Researcher: The target is an HTH cro/C1-type domain-containing protein from Lachnospiraceae, possibly just one domain of it: MFSGFLRKEREKRGISQERLCRGVCAVSALSRYENGERIPDRLLMNTLIERLGKSSDKLVTMISCQEYAYFEWKSKVKETLRKKNIALVQELILRKEARDASVNLVLQEQFYQYIQEIVNGKEGEISSLEEAIRLTNPDFTGRIAAEGLFSIQELDFCFYMHSVRWKRGQGRVPNCWKMF

The starting design is a 75-residue minibinder: MSEKIEIEVEYNGVYVTLEIEKEKDGYTVKIYARNEDDGDDEDYIEVYEIPNEDELEDFIALVKLYVRNKYPLLD

Folding the sequences together gives this model.
């Protein structure tokens, strides 16, 4: 079960519940998830597992129609952005009228801000990027520790920040999205 | 400066190499990624100009975390 796997992986790494859930859910919520008393939405589930350095792709869980719709929209946005169709990305963002309360709200907001920075962000400006990272990493100071607890979404944002600052050449979308 | 360092990160047939060259004013970091499978498009290359050692260490840590989290190794 997810609950036993999550707790075992966290304890194996000597990571406290507070550290694992920081910025994405309450400690009491994580405790309930680990005890099997409650199941997180899939976005939050993925985030917690990825912070522990494990692939969320191997998790076999049922998702709601609302969760499926969210991931379908997110996937479409990412694919459209990879193809550099900025106008369609902006349309997809506008059609997303409200946050889906069945999916972790802060992680949805972070992704939304990420896309906004890619399509509308100013060259060389990183303060709003740092604020977006802090939505789920409140202790983020701009430095990356080798043992840091980051999900793929959080790392995508960190990597984008470095591309804005130091990539030689044109374009705000890192080409390494193709490589990873 | 002519000193070059390579750092290689590998997972599941995907290799990411950081080629780091020390400059007067910082570091040039080239990222190479290739798939071990045949079939092959050219290696993918991005170049970063990083101003100092502290930022370089952060960038290396970031790349390692990204590869490991996106393509995690089995225990």
């Amino acid at each position: 079960m997810f609950s036993g796997f999550l707790r075992k992986e966290r304890e194996k790494r000597g990571i406290s519940q507070e550290r694992l859930c920081r910025g994405v859910c309450a400690v009491s919520a994580l405790s309930r998830y680990e005890n099997g008393e409650r199941i997180p939405d899939r976005l939050l589930m993925n985030t917690l597992i990825e912070r522990l350095g494990k692939s969320s792709d191997k998790l076999v869980t049922m998702i709601s129609c609302q969760e499926y719709a969210y991931f379908e929209w997110k996937s479409k946005v990412k694919e459209t952005l990879r193809k550099k169709n900025i106008a369609l990305v902006q349309e997809l963002i506008l059609r997303k009228e409200a946050r889906d309360a069945s999916v972790n709200l802060v992680l949805q907001e972070q992704f939304y801000q990420y896309i906004q920075e890619i399509v509308n962000g100013k060259e060389g400006e990183i303060s709003s990027l740092e604020e977006a990272i802090r939505l789920t990493n409140p202790d983020f100071t701009g430095r990356i520790a080798a043992e840091g607890l980051f999900s793929i979404q959080e790392l995508d944002f960190c990597f984008y920040m470095h591309s804005v600052r130091w990539k030689r050449g044109q374009g705000r979308v890192p080409n390494c999205w193709k490589m990873f | 400066m002519s000193e070059k360092i390579e750092i290689e990160v590998e997972y599941n047939g995907v290799y990411v190499t950081l080629e780091i060259e020390k400059e007067k004013d910082g570091y040039t970091v080239k990222i190479y990624a290739r798939n071990e499978d045949d079939g092959d498009d050219e290696d993918y290359i991005e170049v970063y100009e990083i101003p100092n050692e502290d930022e370089l260490e952060d960038f290396i840590a970031l790349v390692k975390l990204y590869v490991r989290n996106k393509y995690p190794l089995l225990d």

How does it sit?

Modeller: All effects on binding described here are computed, as are the structures; none is measured. The binder's fourth strand pairs with the target's backbone at Trp166 and Arg168. Its helix lays Phe59, Leu62 and Tyr66 against a largely hydrophobic target surface around Leu155, Phe159 and His162.

Researcher: What does the binder mutation Y44V do?

Modeller: Predicted binding is about unchanged. Tyrosine rests on the target's Met179 and valine has no steady contact, so that packing seems dispensable.

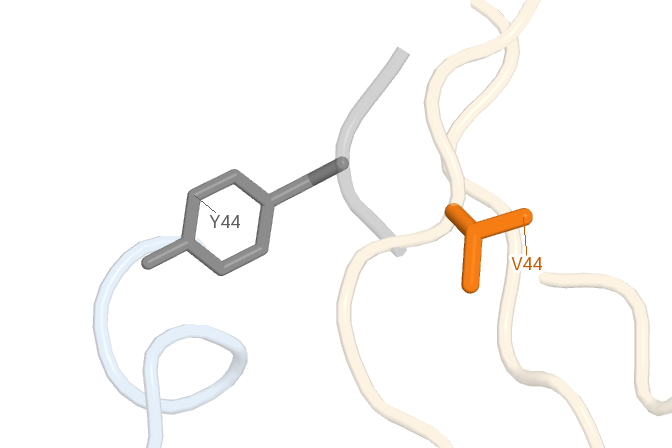
Y44V, with the old binder overlaid on the new pose and no target residue near enough to draw; close-ups show old side chains gray, new ones orange and target residues blue. Only one of the repeated predictions is pictured each time, with dashes for its possible hydrogen bonds; the text counts only contacts that most of the models share.

Researcher: And L65Q?

Modeller: It comes out level with the running best, still the starting design. Glutamine keeps leucine's contact with the target's Leu155 but loses Phe150, suggesting this spot tolerates polarity.

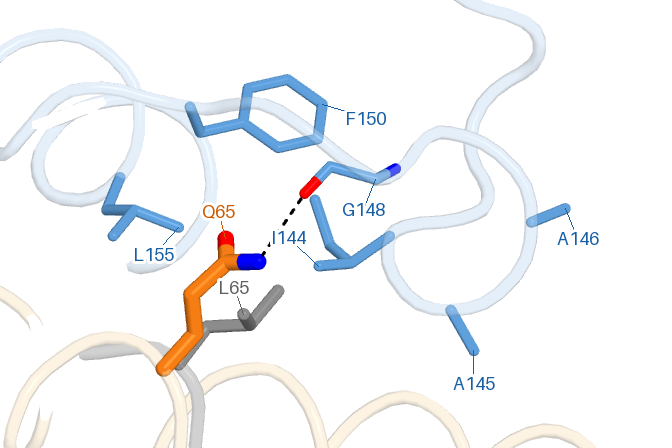
L65Q beside target Phe150 and Leu155.

Researcher: What about Y44F, E49H and D75S together?

Modeller: No predicted gain or loss. Positions 44 and 75 lose touch with the target. His49 keeps the backbone hydrogen bond to the target's Trp166, and packs on Arg168 where glutamate forms a salt bridge.

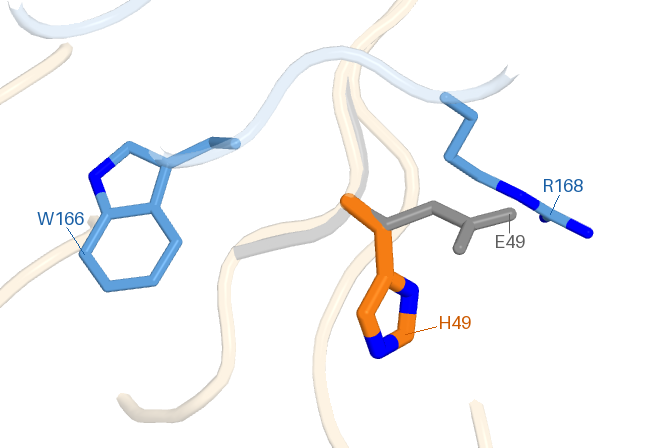
E49H with target Trp166 and Arg168.

Researcher: How does A61Q fare?

Modeller: It is a predicted gain and becomes the running best. Alanine only grazes the target's Ile144, while the longer glutamine packs against it. Nearby, the binder's Asp58 trades its salt bridge with target Arg143 for hydrogen bonds to His162 and the Ile144 backbone. The helix probably sits more snugly.

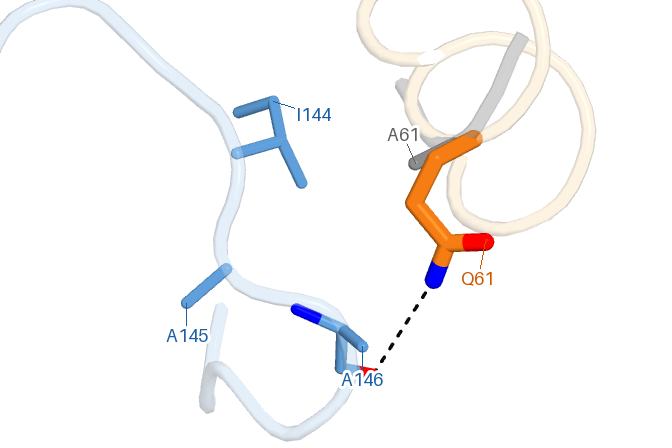
A61Q near target Ile144, Ala145 and Ala146.

Researcher: And L74I on top of that?

Modeller: The prediction hardly moves. Either side chain merely brushes the target's Lys58.

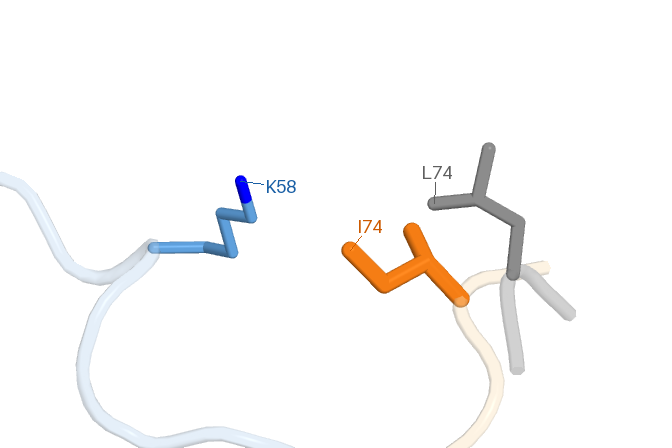
L74I near target Lys58.

Researcher: What happens with Y48S, V63F and Y66H?

Modeller: A large predicted loss, with no reliable pose. In the running best, Tyr48 packs on the target's Ser163, Trp166 and Lys167, and Tyr66 on Leu155 and Phe180, while Val63 just reaches Phe159. Shrinking the tyrosines may strip packing and phenylalanine may crowd the interface, but their effects can't be separated.

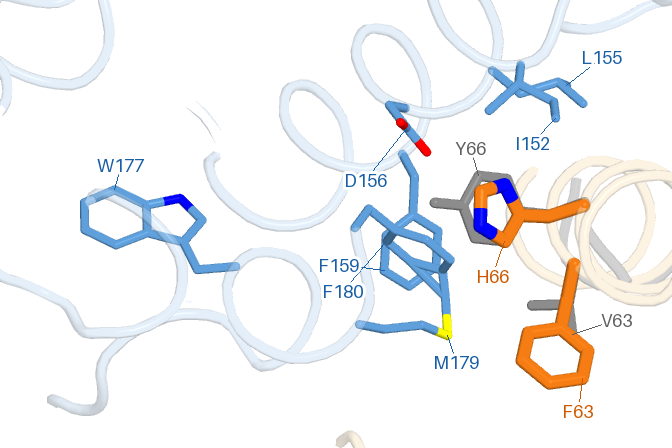
Y66H and V63F with target Leu155, Asp156, Phe159 and Phe180.

Researcher: What about D54E?

Modeller: Predicted binding stays level. A backbone hydrogen bond to the target's Arg143 gives way to packing and a salt bridge with it, apparently an even trade.

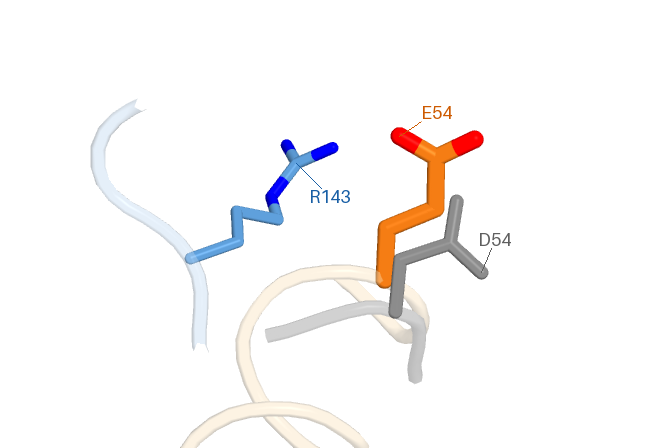
D54E beside target Arg143.

Researcher: And removing a charge, with D58N?

Modeller: That is neutral in the prediction. Asparagine keeps the hydrogen bond to the target's Ile144 backbone and swaps His162 for the Gly142 backbone. Hydrogen bonding may matter more here than charge.

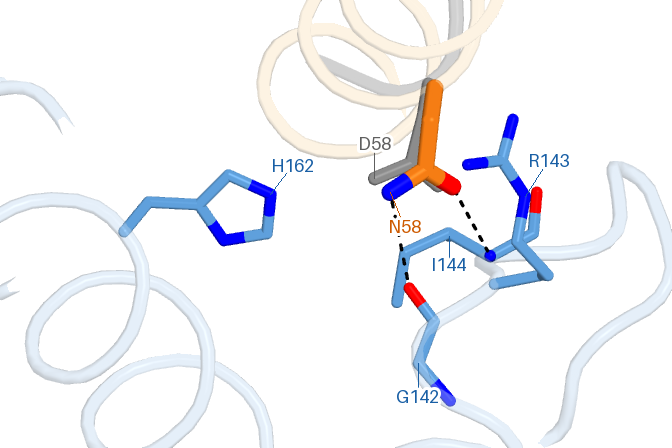
D58N among target Gly142, Arg143, Ile144 and His162.

Researcher: What does T28D do?

Modeller: It leaves predicted binding much as it was. Aspartate forms a salt bridge with the target's Arg168, which threonine scarcely reaches. Such pairs often add little, since water competes for both charges.

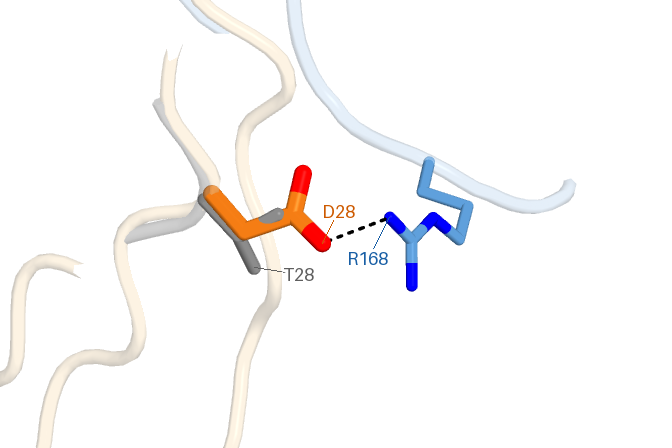
T28D with target Arg168.

Researcher: And Y48E?

Modeller: This mutant is a poorer predicted binder. Of tyrosine's packing on the target's Ser163, Trp166 and Lys167, glutamate keeps only Trp166. The pose shifts, and the binder's Val47 loses its backbone pairing with target Arg168. The site seems to favor a broad ring over a small charged group.

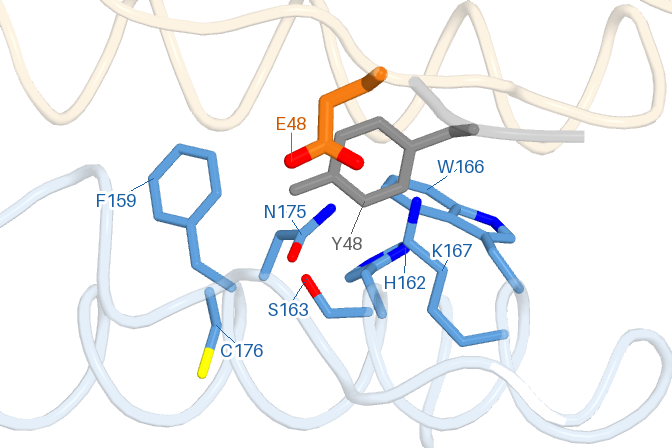
Y48E near target Ser163, Trp166 and Lys167.

Researcher: How about Y48W, D58N and L62V?

Modeller: Together they give a predicted loss. Trp48 moves onto the target's Phe159 and His162, Asn58 lacks aspartate's bond to His162, and Val62 loses leucine's packing on Cys158 and His162. The binder's Val47 also loses its backbone pairing. D58N is neutral alone, so suspicion falls on the others or the combination.

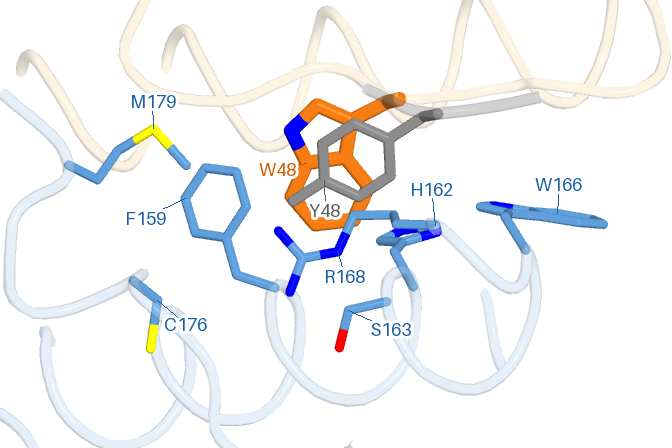
Y48W with target Phe159, His162, Ser163 and Trp166.

Researcher: And P51D, D54E and L62E?

Modeller: The mutant is a far poorer predicted binder and has no dependable pose. D54E is tolerated alone. The others put acids where Pro51 packs on the target's Trp166 and Leu62 nestles among Ile144, Cys158 and Phe159. Burying charge is a plausible cause, though neither mutation is isolated.

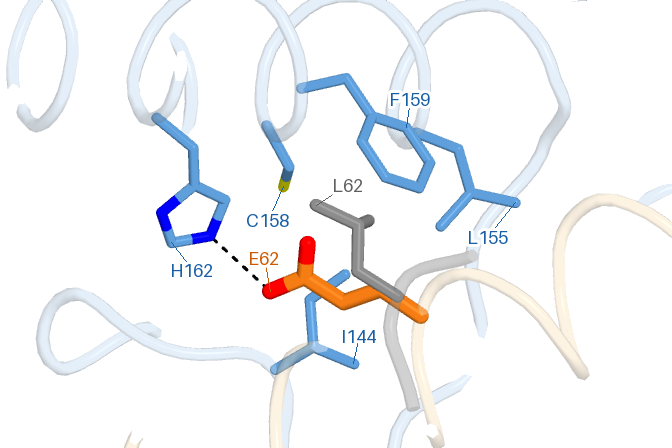
L62E among target Ile144, Cys158, Phe159 and His162.

Researcher: What of E46Q, V47T and L62V?

Modeller: They amount to a predicted loss. Gln46 gives up the salt bridge to the target's Lys167, Thr47 preserves the backbone pairing, and Val62 no longer reaches Cys158. Both mutants with L62V lose ground, hinting that valine is too short, but other mutations accompany it each time.

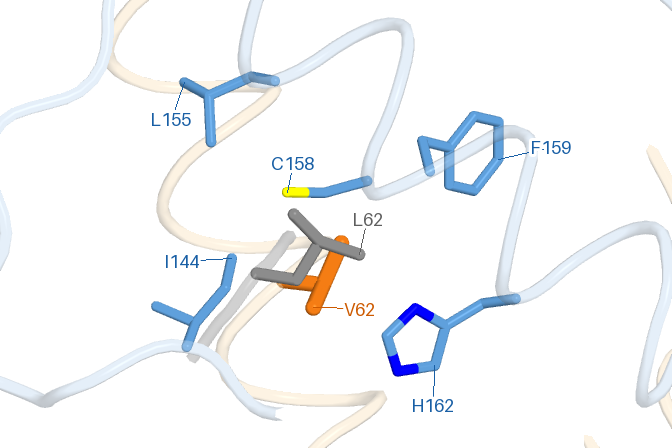
L62V among target Ile144, Cys158, Phe159 and His162.

Researcher: What does P72S do?

Modeller: It brings a large predicted gain and joins A61Q in the running best. Proline only packs on the target's Ser55, whereas serine makes a backbone-to-backbone hydrogen bond with it. Proline lacks an amide hydrogen and restricts the chain, so replacing it may let this loop settle. The binder's Leu62, Tyr66 and Asn69 also gain packing, on target Leu155, Ile152 and Gly53 respectively.

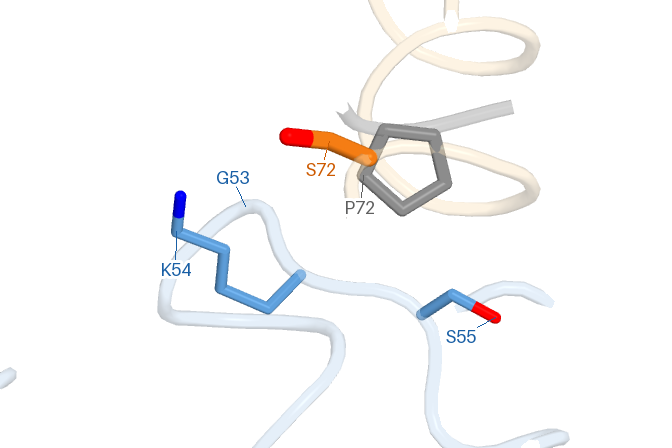
P72S beside target Gly53, Lys54 and Ser55.

Researcher: And next door, Y71S?

Modeller: That is a large predicted loss. Tyrosine packs on the target's Phe180 and hydrogen-bonds to the Met179 backbone, while serine holds no steady contact. Other helix contacts go too, so the ring may help position the whole helix.

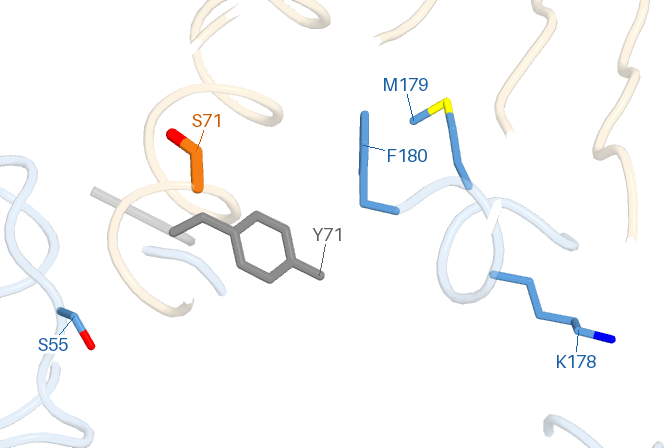
Y71S near target Met179 and Phe180.

Researcher: What about Q61R?

Modeller: Predicted binding is essentially the same. Arginine packs on the target's Ile144, as glutamine does, and adds a hydrogen bond to its backbone. Reaching that residue may be what counts.

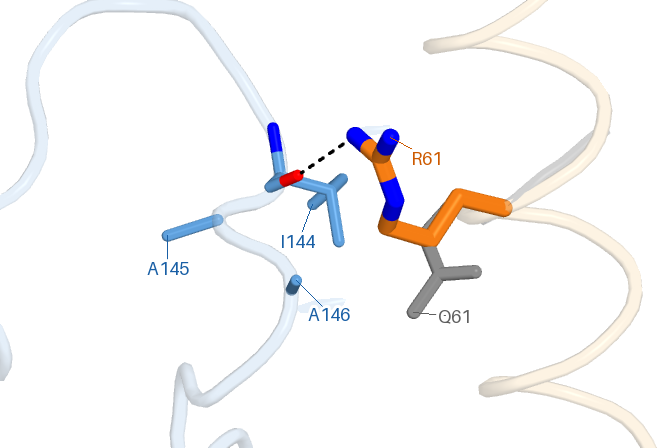
Q61R near target Ile144, Ala145 and Ala146.

Researcher: And Y48W alone?

Modeller: It is a better predicted binder and takes over as the running best. Tryptophan gives up tyrosine's hydrogen bond to the target's Ser163 and its contact with Lys167, but spreads across Phe159, His162, Ser163 and Trp166. The larger ring probably fills the site better. The earlier loss with Y48W may reflect its companion mutations or the absence of P72S.

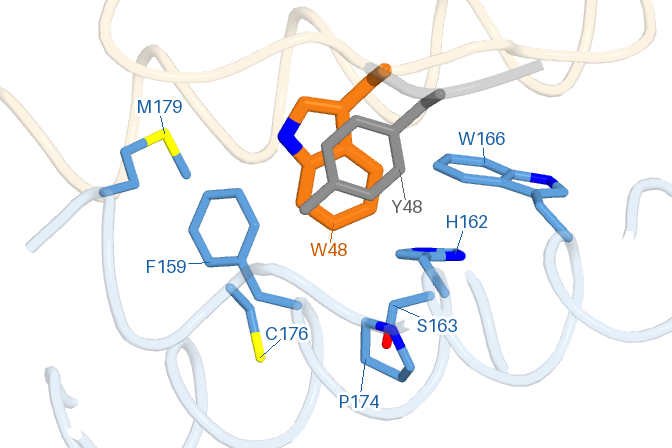
Y48W against target Phe159, His162, Ser163 and Trp166.

Researcher: How do G26Y, E49Y and E55D fare?

Modeller: They yield a predicted gain and are carried forward. Position 26 has no steady target contact before or after. Asp55 retains glutamate's salt bridges to the target's Arg143 and Arg165. Tyr49 exchanges a salt bridge with target Arg172 for packing and backbone pairing with Lys167, and the binder's Ile45 now pairs with target Gly171. Improved strand pairing may explain it, but no single mutation can take the credit.

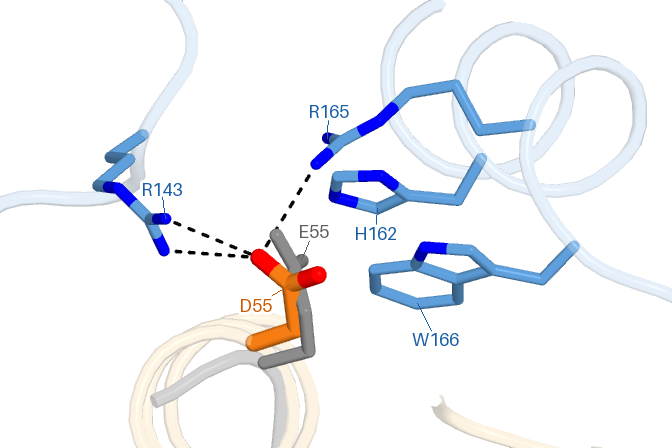
E55D with target Arg143, His162, Arg165 and Trp166.

Researcher: Which design is best overall?

Modeller: That one, carrying G26Y, Y48W, E49Y, E55D, A61Q and P72S. It is a far better predicted binder than the start, with a confidently modelled interface: MSEKIEIEVEYNGVYVTLEIEKEKDYYTVKIYARNEDDGDDEDYIEVWYIPNEDDLEDFIQLVKLYVRNKYSLLD

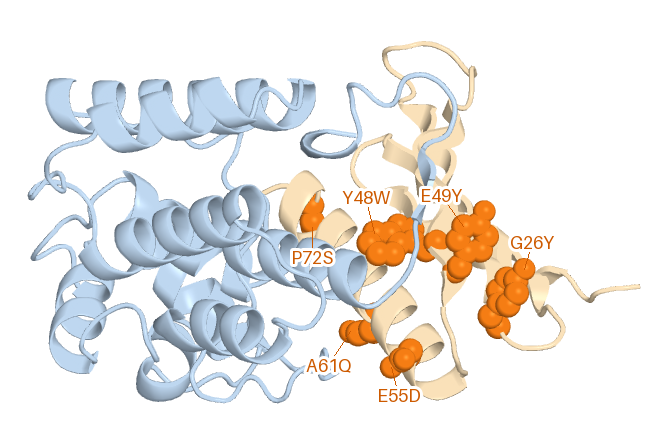
The whole final complex, with the target pale blue, the binder pale orange and side chains that differ from the start as orange spheres.

Researcher: So what does this target want from a binder?

Modeller: The predictions favor a strand that pairs with the target's backbone from Lys167 to Gly171, with a large aromatic at binder position 48, ideally tryptophan, against target Phe159 and Trp166.

On the binder's helix, they favor a side chain at 61 long enough to reach target Ile144, and a hydrogen-bonding one at 58. Keeping Leu62 and Tyr66 on the hydrophobic surface and an acid at 55 looks prudent, though none is changed alone. Tyr71 is worth keeping, even though it shows no steady target contact in the final model. At 72, serine is favored, with its backbone bonded to target Ser55.

Avoid glutamate at 48, serine at 71, proline at 72 and, more tentatively, shortening or charging Leu62. Adding salt bridges at the periphery brings no predicted gain in these mutants.